Student: The target is the photolyase/cryptochrome alpha/beta domain of Arabidopsis thaliana Cryptochrome-1: GCSIVWFRRDLRVEDNPALAAAVRAGPVIALFVWAPEEEGHYHPGRVSRWWLKNSLAQLDSSLRSLGTCLITKRSTDSVASLLDVVKSTGASQIFFNHLYDPLSLVRDHRAKDVLTAQGIAVRSFNADLL

The starting design is an 82-residue minibinder: GLSPRILPVFPLYDPDGEPLYFIVNNPEKAEEAKRLLKKLEELKRRNPAKMRKIAEKARENGGIFYLGESSLEELEKLLEED

In silico complex, binder last:
Amino acid sequence: GCSIVWFRRDLRVEDNPALAAAVRAGPVIALFVWAPEEEGHYHPGRVSRWWLKNSLAQLDSSLRSLGTCLITKRSTDSVASLLDVVKSTGASQIFFNHLYDPLSLVRDHRAKDVLTAQGIAVRSFNADLL
Amino acid sequence: GLSPRILPVFPLYDPDGEPLYFIVNNPEKAEEAKRLLKKLEELKRRNPAKMRKIAEKARENGGIFYLGESSLEELEKLLEED
């Protein structure tokens, strides 16, 4: 099966440890899940929807220059959507760069638990190791 | 063997601008796949209501298809339901 690179805040192709590792491991597809309802209502200025749209367009443009595109999904439950993509694609591995804020930690811990229970390998990378 | 590191993925946008995605896992079938995508684009121009219904059904099954595999055959059947 292929590997999914799950983009969250690292919306770039360059200097991306998860993407680099995934390409070395085998065939990859790129995924972003837009789930604004998972953000707390006290984070109104954290990420502008306008700046997010622009960043995603730039990432997608970079991916298209490599012969692919960014798969995007709108969701109210990122982990459930990730599982749906695994089912649709037959992916066997998920790669992402580790995030350190509390909401991301809870979500990513749940994602790891759910995915590994389904036999999907989860690989996270620590982008601050140098 | 040698396989592409990053799989080619082609988006197809329905009349409302919402995407479906097609993954090429077999490069020998890329031209047949492009012909199918052209037929879907022609359908979108000629009968946008039917294209919208096909896209809605496709998204119930994830909206992501491997070109040249059984998941694509389901989409082709929807095209034949004129």

How does it sit?

Tutor: All structures and binding effects here are computed, not measured. The binder's R5 and L7 pair backbones with target V28, while I6 rests against target V23 and T68. From the binder's strands, V9 and Y21 cover target C69 and I71, Y13 hydrogen-bonds to target R64, and I64 and Y66 meet target T89. This is our first template, the running best on which each trial builds.

Student: Is L2→I/V9→T/G62→A in the binder deleterious to binding?

Tutor: Yes, it is predicted to be strongly deleterious. I2 reaches target P27, T9 hydrogen-bonds to target T68, and A62 meets target D84 and V85. However, the binder's Y13 and Y66 lose their hydrogen bonds, which may outweigh those gains. No single substitution can be blamed.

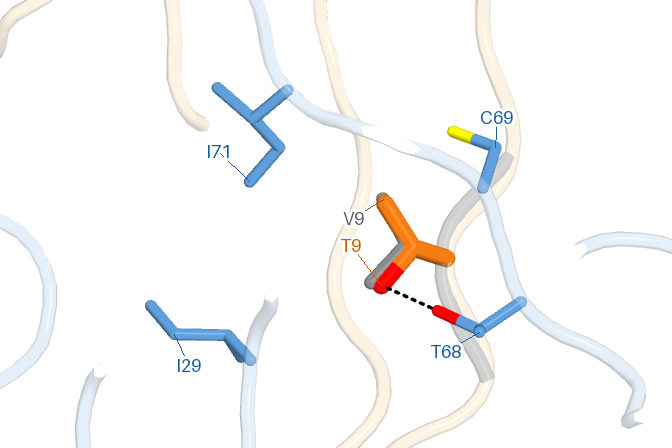
V9→T beside target T68, C69 and I71, with the old side chain gray, the new one orange and target residues blue. The close-ups each come from a single predicted structure, whose polar contacts are dashed; the discussion ignores those that don't recur across predictions.

Student: Is N25→P/N61→D/Y66→F harmful or helpful?

Tutor: Slightly harmful, the predictions suggest. F66 still leans on target T89 but lacks the hydroxyl that bonded to its backbone. A new backbone hydrogen bond from D61 to target S88 may partly compensate. Binder position 25 stays off the interface.

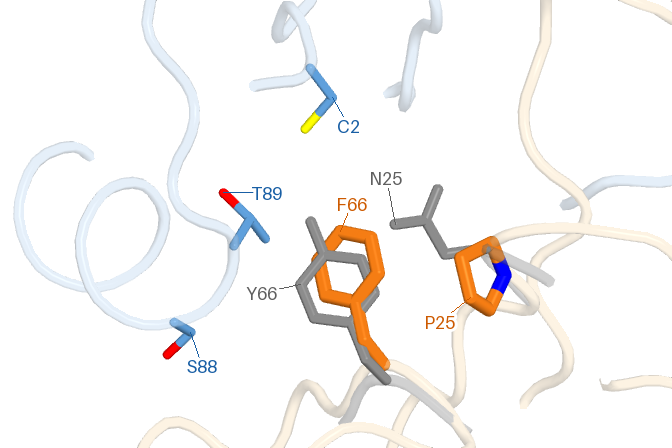
Y66→F and N25→P, with target C2, S88 and T89.

Student: Does V9→T/E42→A/G62→N confer improved recognition of the target?

Tutor: No, predicted recognition worsens. T9 bonds to target T68 and N62 adds a backbone bond to target K73, while position 42 makes no lasting contact. The binder's Y13 and Y66 again lose their hydrogen bonds, a possible cause.

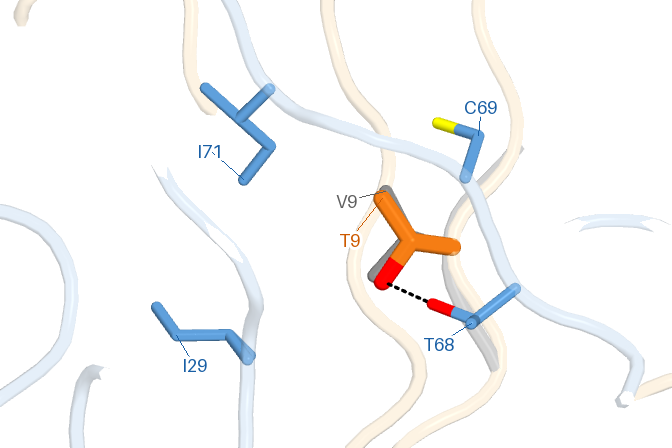
V9→T among target I29, T68, C69 and I71.

Student: Would you expect S3→I/V9→F/I64→Q to help the binder engage?

Tutor: No, it should greatly hinder engagement. No reliable pose emerges, so the new contacts are unknown. Phenylalanine may crowd the spot where valine fits against target C69 and I71, and glutamine puts a polar group where I64 covers target I71, V85 and T89.

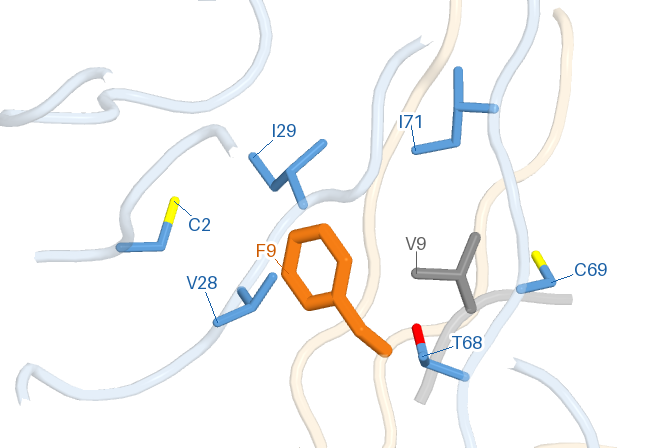
V9→F with target T68, C69 and I71.

Student: Tell me whether the P4→I/R5→E/Y13→P variant gains or loses affinity.

Tutor: It loses much of its predicted affinity. E5 keeps the backbone pairing with target V28, but P13 gives up the bond to target R64, and binder V9, Y21 and Y66 also lose hydrogen bonds. Proline lacks a backbone NH and may distort its strand.

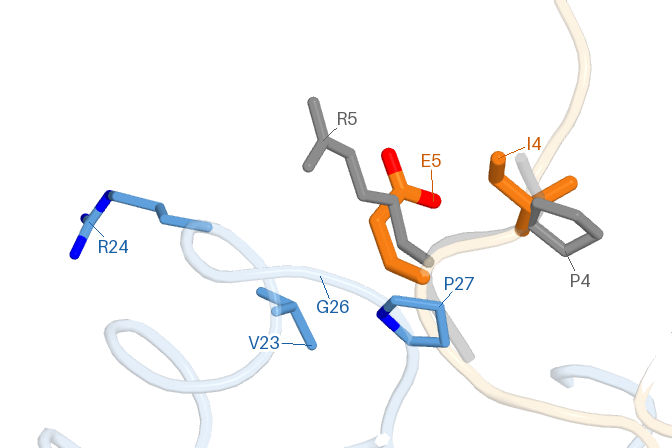
R5→E and P4→I near target V23, R24, G26 and P27.

Student: Is I6→Y/I23→Q/Y66→S deleterious to binding?

Tutor: Yes, deleterious in the model. Y6 spreads onto target L19, V28 and L66, but Q23 leaves target I29 for T89, and S66 trades its hold on target T89 for a bond to the S88 backbone. Losing that nonpolar packing, along with hydrogen bonds from binder V9 and Y13, may cost more than tyrosine adds.

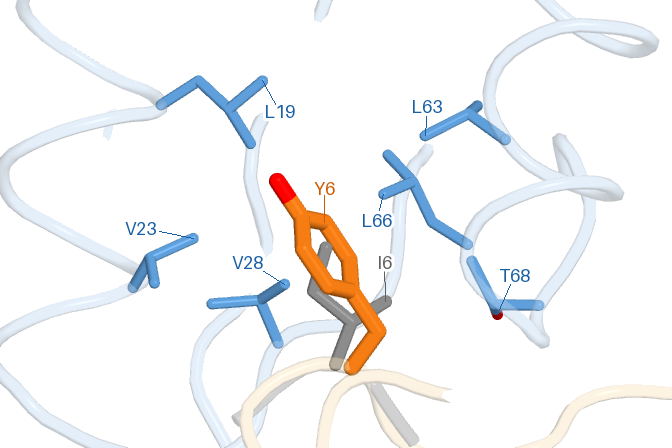
I6→Y among target L19, V23, V28, L66 and T68.

Student: Is I6→Y/P8→S/P11→W harmful or helpful?

Tutor: Very harmful, by prediction, and the binder cannot be placed with confidence. In the template, P8 grazes target G67 and T68, and P11 lies against target C69. Replacing both prolines may loosen the backbone, and the new aromatic rings may fit poorly.

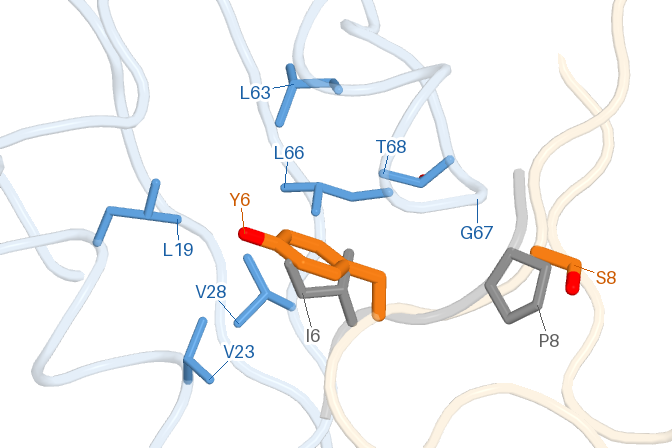
I6→Y and P8→S with target V23, L66, G67 and T68.

Student: Does S3→A/I6→L/G62→A improve recognition?

Tutor: Yes, predicted recognition improves, and this becomes the template. A3 gains contact with target L66, and L6 shifts from target V23 to V28 and L66 while keeping T68. Where glycine only brushed the surface, A62 meets target D84 and V85 and makes a backbone bond to target K73. Better packing by these loop residues plausibly outweighs the hydrogen bonds lost from binder V9, Y13 and Y66.

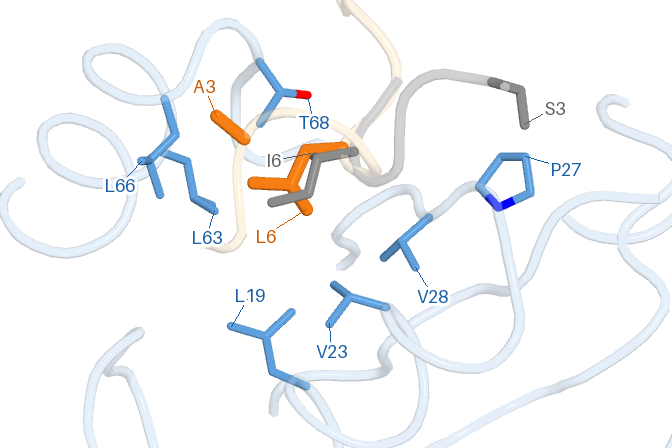
I6→L and S3→A beside target V23, V28, L66 and T68.

Student: Would you expect V9→T/P11→E/A30→V to help engagement?

Tutor: Yes, it should help, and all three substitutions enter the template. E11 replaces proline's packing with a salt bridge to target R64. Threonine, branched like valine, stays against target C69 and I71 and adds a hydrogen bond to target T68, though binder Y21 loses one to target T72. V30 is off the interface. V9→T also appeared in two losing trials, so its value may depend on its companions.

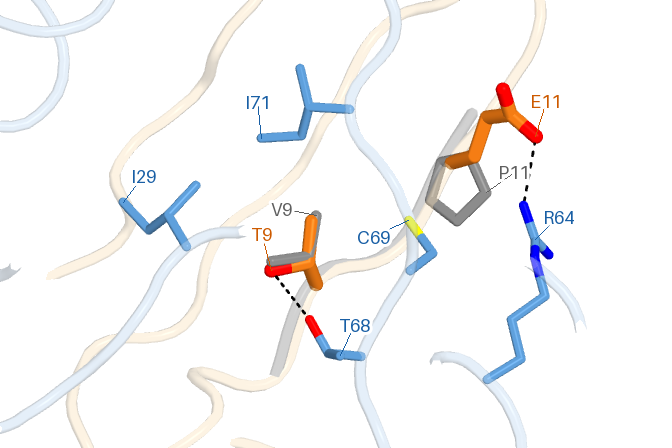
V9→T and P11→E with target R64, T68, C69 and I71.

Student: Tell me whether L2→I/L7→W/T9→L gains or loses affinity.

Tutor: Computed affinity falls sharply, with no dependable pose. In the template, L7 nestles against target C2, P27 and I29 while its backbone bonds to target V28 and T68. Tryptophan may be too bulky there, and leucine at binder position 9 lacks threonine's hydroxyl.

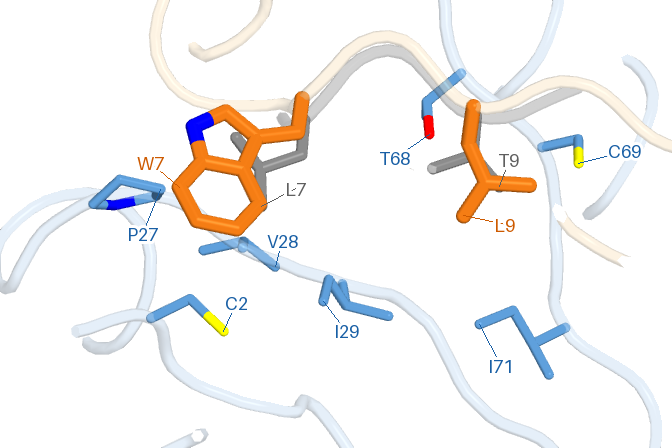
L7→W and T9→L with target C2, P27, I29, T68 and I71.

Student: Is P4→K/T9→V/P27→H deleterious to binding?

Tutor: Yes, mildly so in the prediction. V9 keeps touching target C69 and I71 but loses the hydrogen bond to target T68. Binder positions 4 and 27 make no stable contact, so the missing hydroxyl is a likely, though unproven, cause.

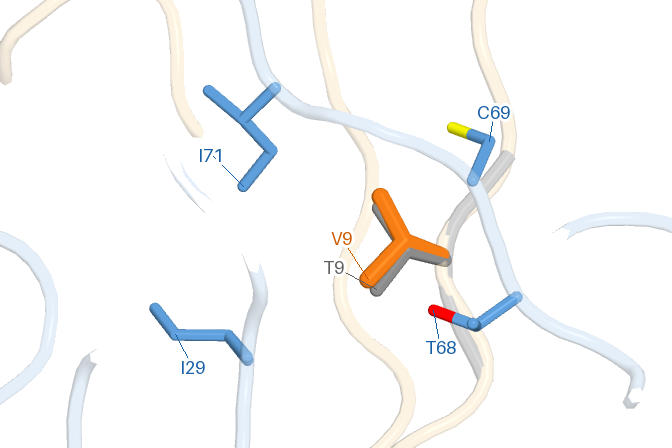
T9→V beside target T68, C69 and I71.

Student: Is N25→E/L36→I/R46→K harmful or helpful?

Tutor: Slightly helpful, as modelled, so the template takes all three. Binder position 25 lies in a loop and the others in the first helix. None touches the target consistently before or after, so contacts don't explain the gain.

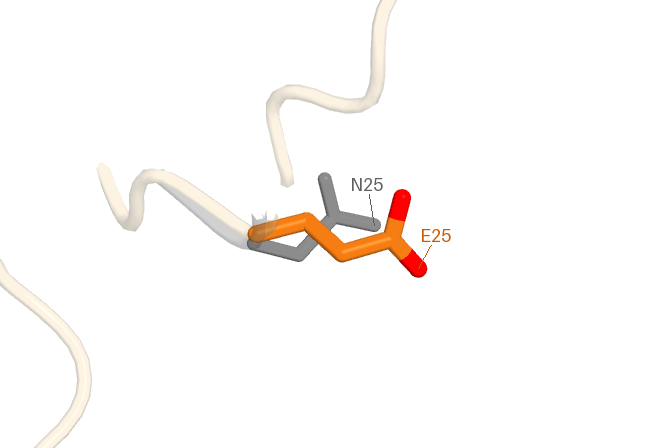
N25→E, with no target residue near enough to draw.

Student: Does A3→S/L6→I/N61→E confer improved recognition?

Tutor: No, computed recognition worsens. S3 still meets target L66 and E61 keeps the backbone bond to target S88, but I6 loses target V28 and L66, retaining only T68. Leucine, branching farther from the backbone, seems to reach this hydrophobic patch better.

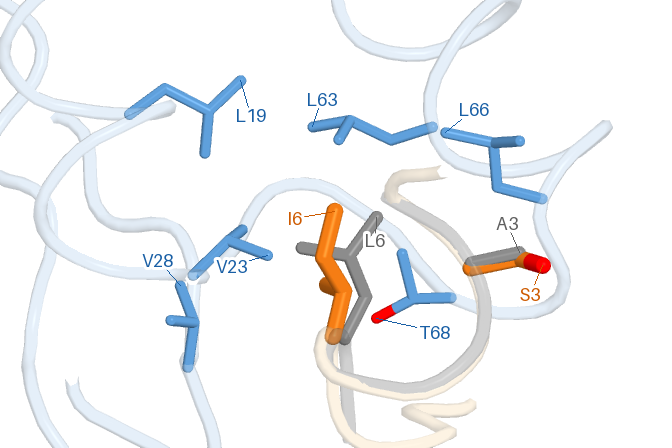
L6→I and A3→S near target V28, L66 and T68.

Student: Would you expect L12→I/K29→L/S70→E to help engagement?

Tutor: No, predicted engagement seems unaffected, and the template stays. Neither the old nor the new side chains hold a contact with the target.

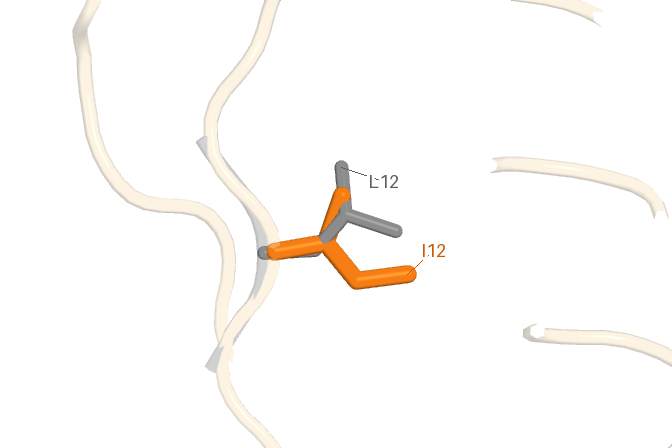
L12→I, with no target residue close enough to show.

Student: Tell me whether L2→I/K44→V/D82→N gains or loses affinity.

Tutor: Neither; predicted affinity is about the same, so the template stands. I2 covers target L19, V23 and L66 just as leucine does, and binder positions 44 and 82 remain outside the interface.

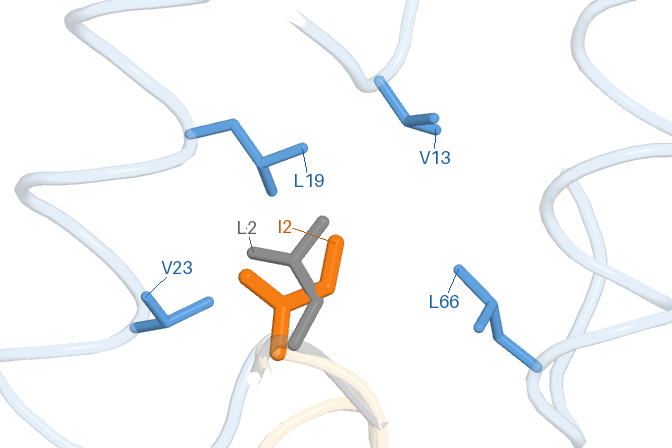
L2→I with target V13, L19, V23 and L66.

Student: Which design is best overall?

Tutor: The one carrying S3→A/I6→L/V9→T/P11→E/N25→E/A30→V/L36→I/R46→K/G62→A. Its interface is confidently modelled, and it is predicted to bind far better than the start: GLAPRLLPTFELYDPDGEPLYFIVENPEKVEEAKRILKKLEELKRKNPAKMRKIAEKARENAGIFYLGESSLEELEKLLEED

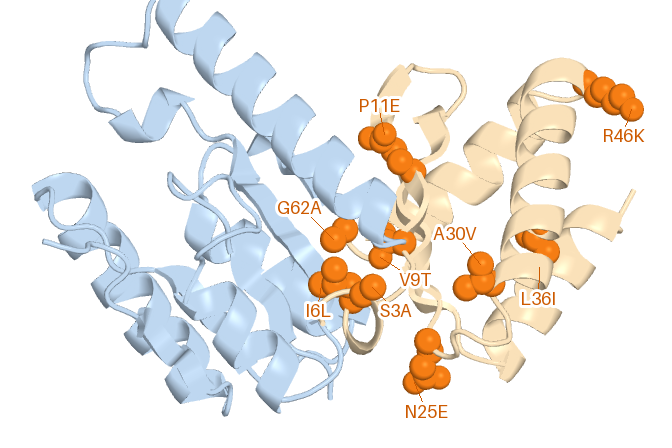
The whole final complex, target pale blue and binder pale orange, with side chains that differ from the start as orange spheres.

Student: What does this target want from a binder?

Tutor: The predictions favor a loop that pairs backbones with target V28 through binder R5 and L7 and carries modest aliphatic side chains: leucine or isoleucine at 2, alanine at 3, and leucines at 6 and 7. On the binder's first strand, they favor threonine at 9 for target T68 and glutamate at 11 for target R64. Binder Y21 and I23 cover the nonpolar strand surface at target I29, C69 and I71, small A62 fits beside target D84, and I64 and Y66 lie against target T89.

They disfavor variants with aromatics at binder positions 6, 7, 9 or 11, proline at 13, or polar replacements for the packing side chains at 23, 64 and 66. Because the substitutions come in groups, each of these preferences remains an inference.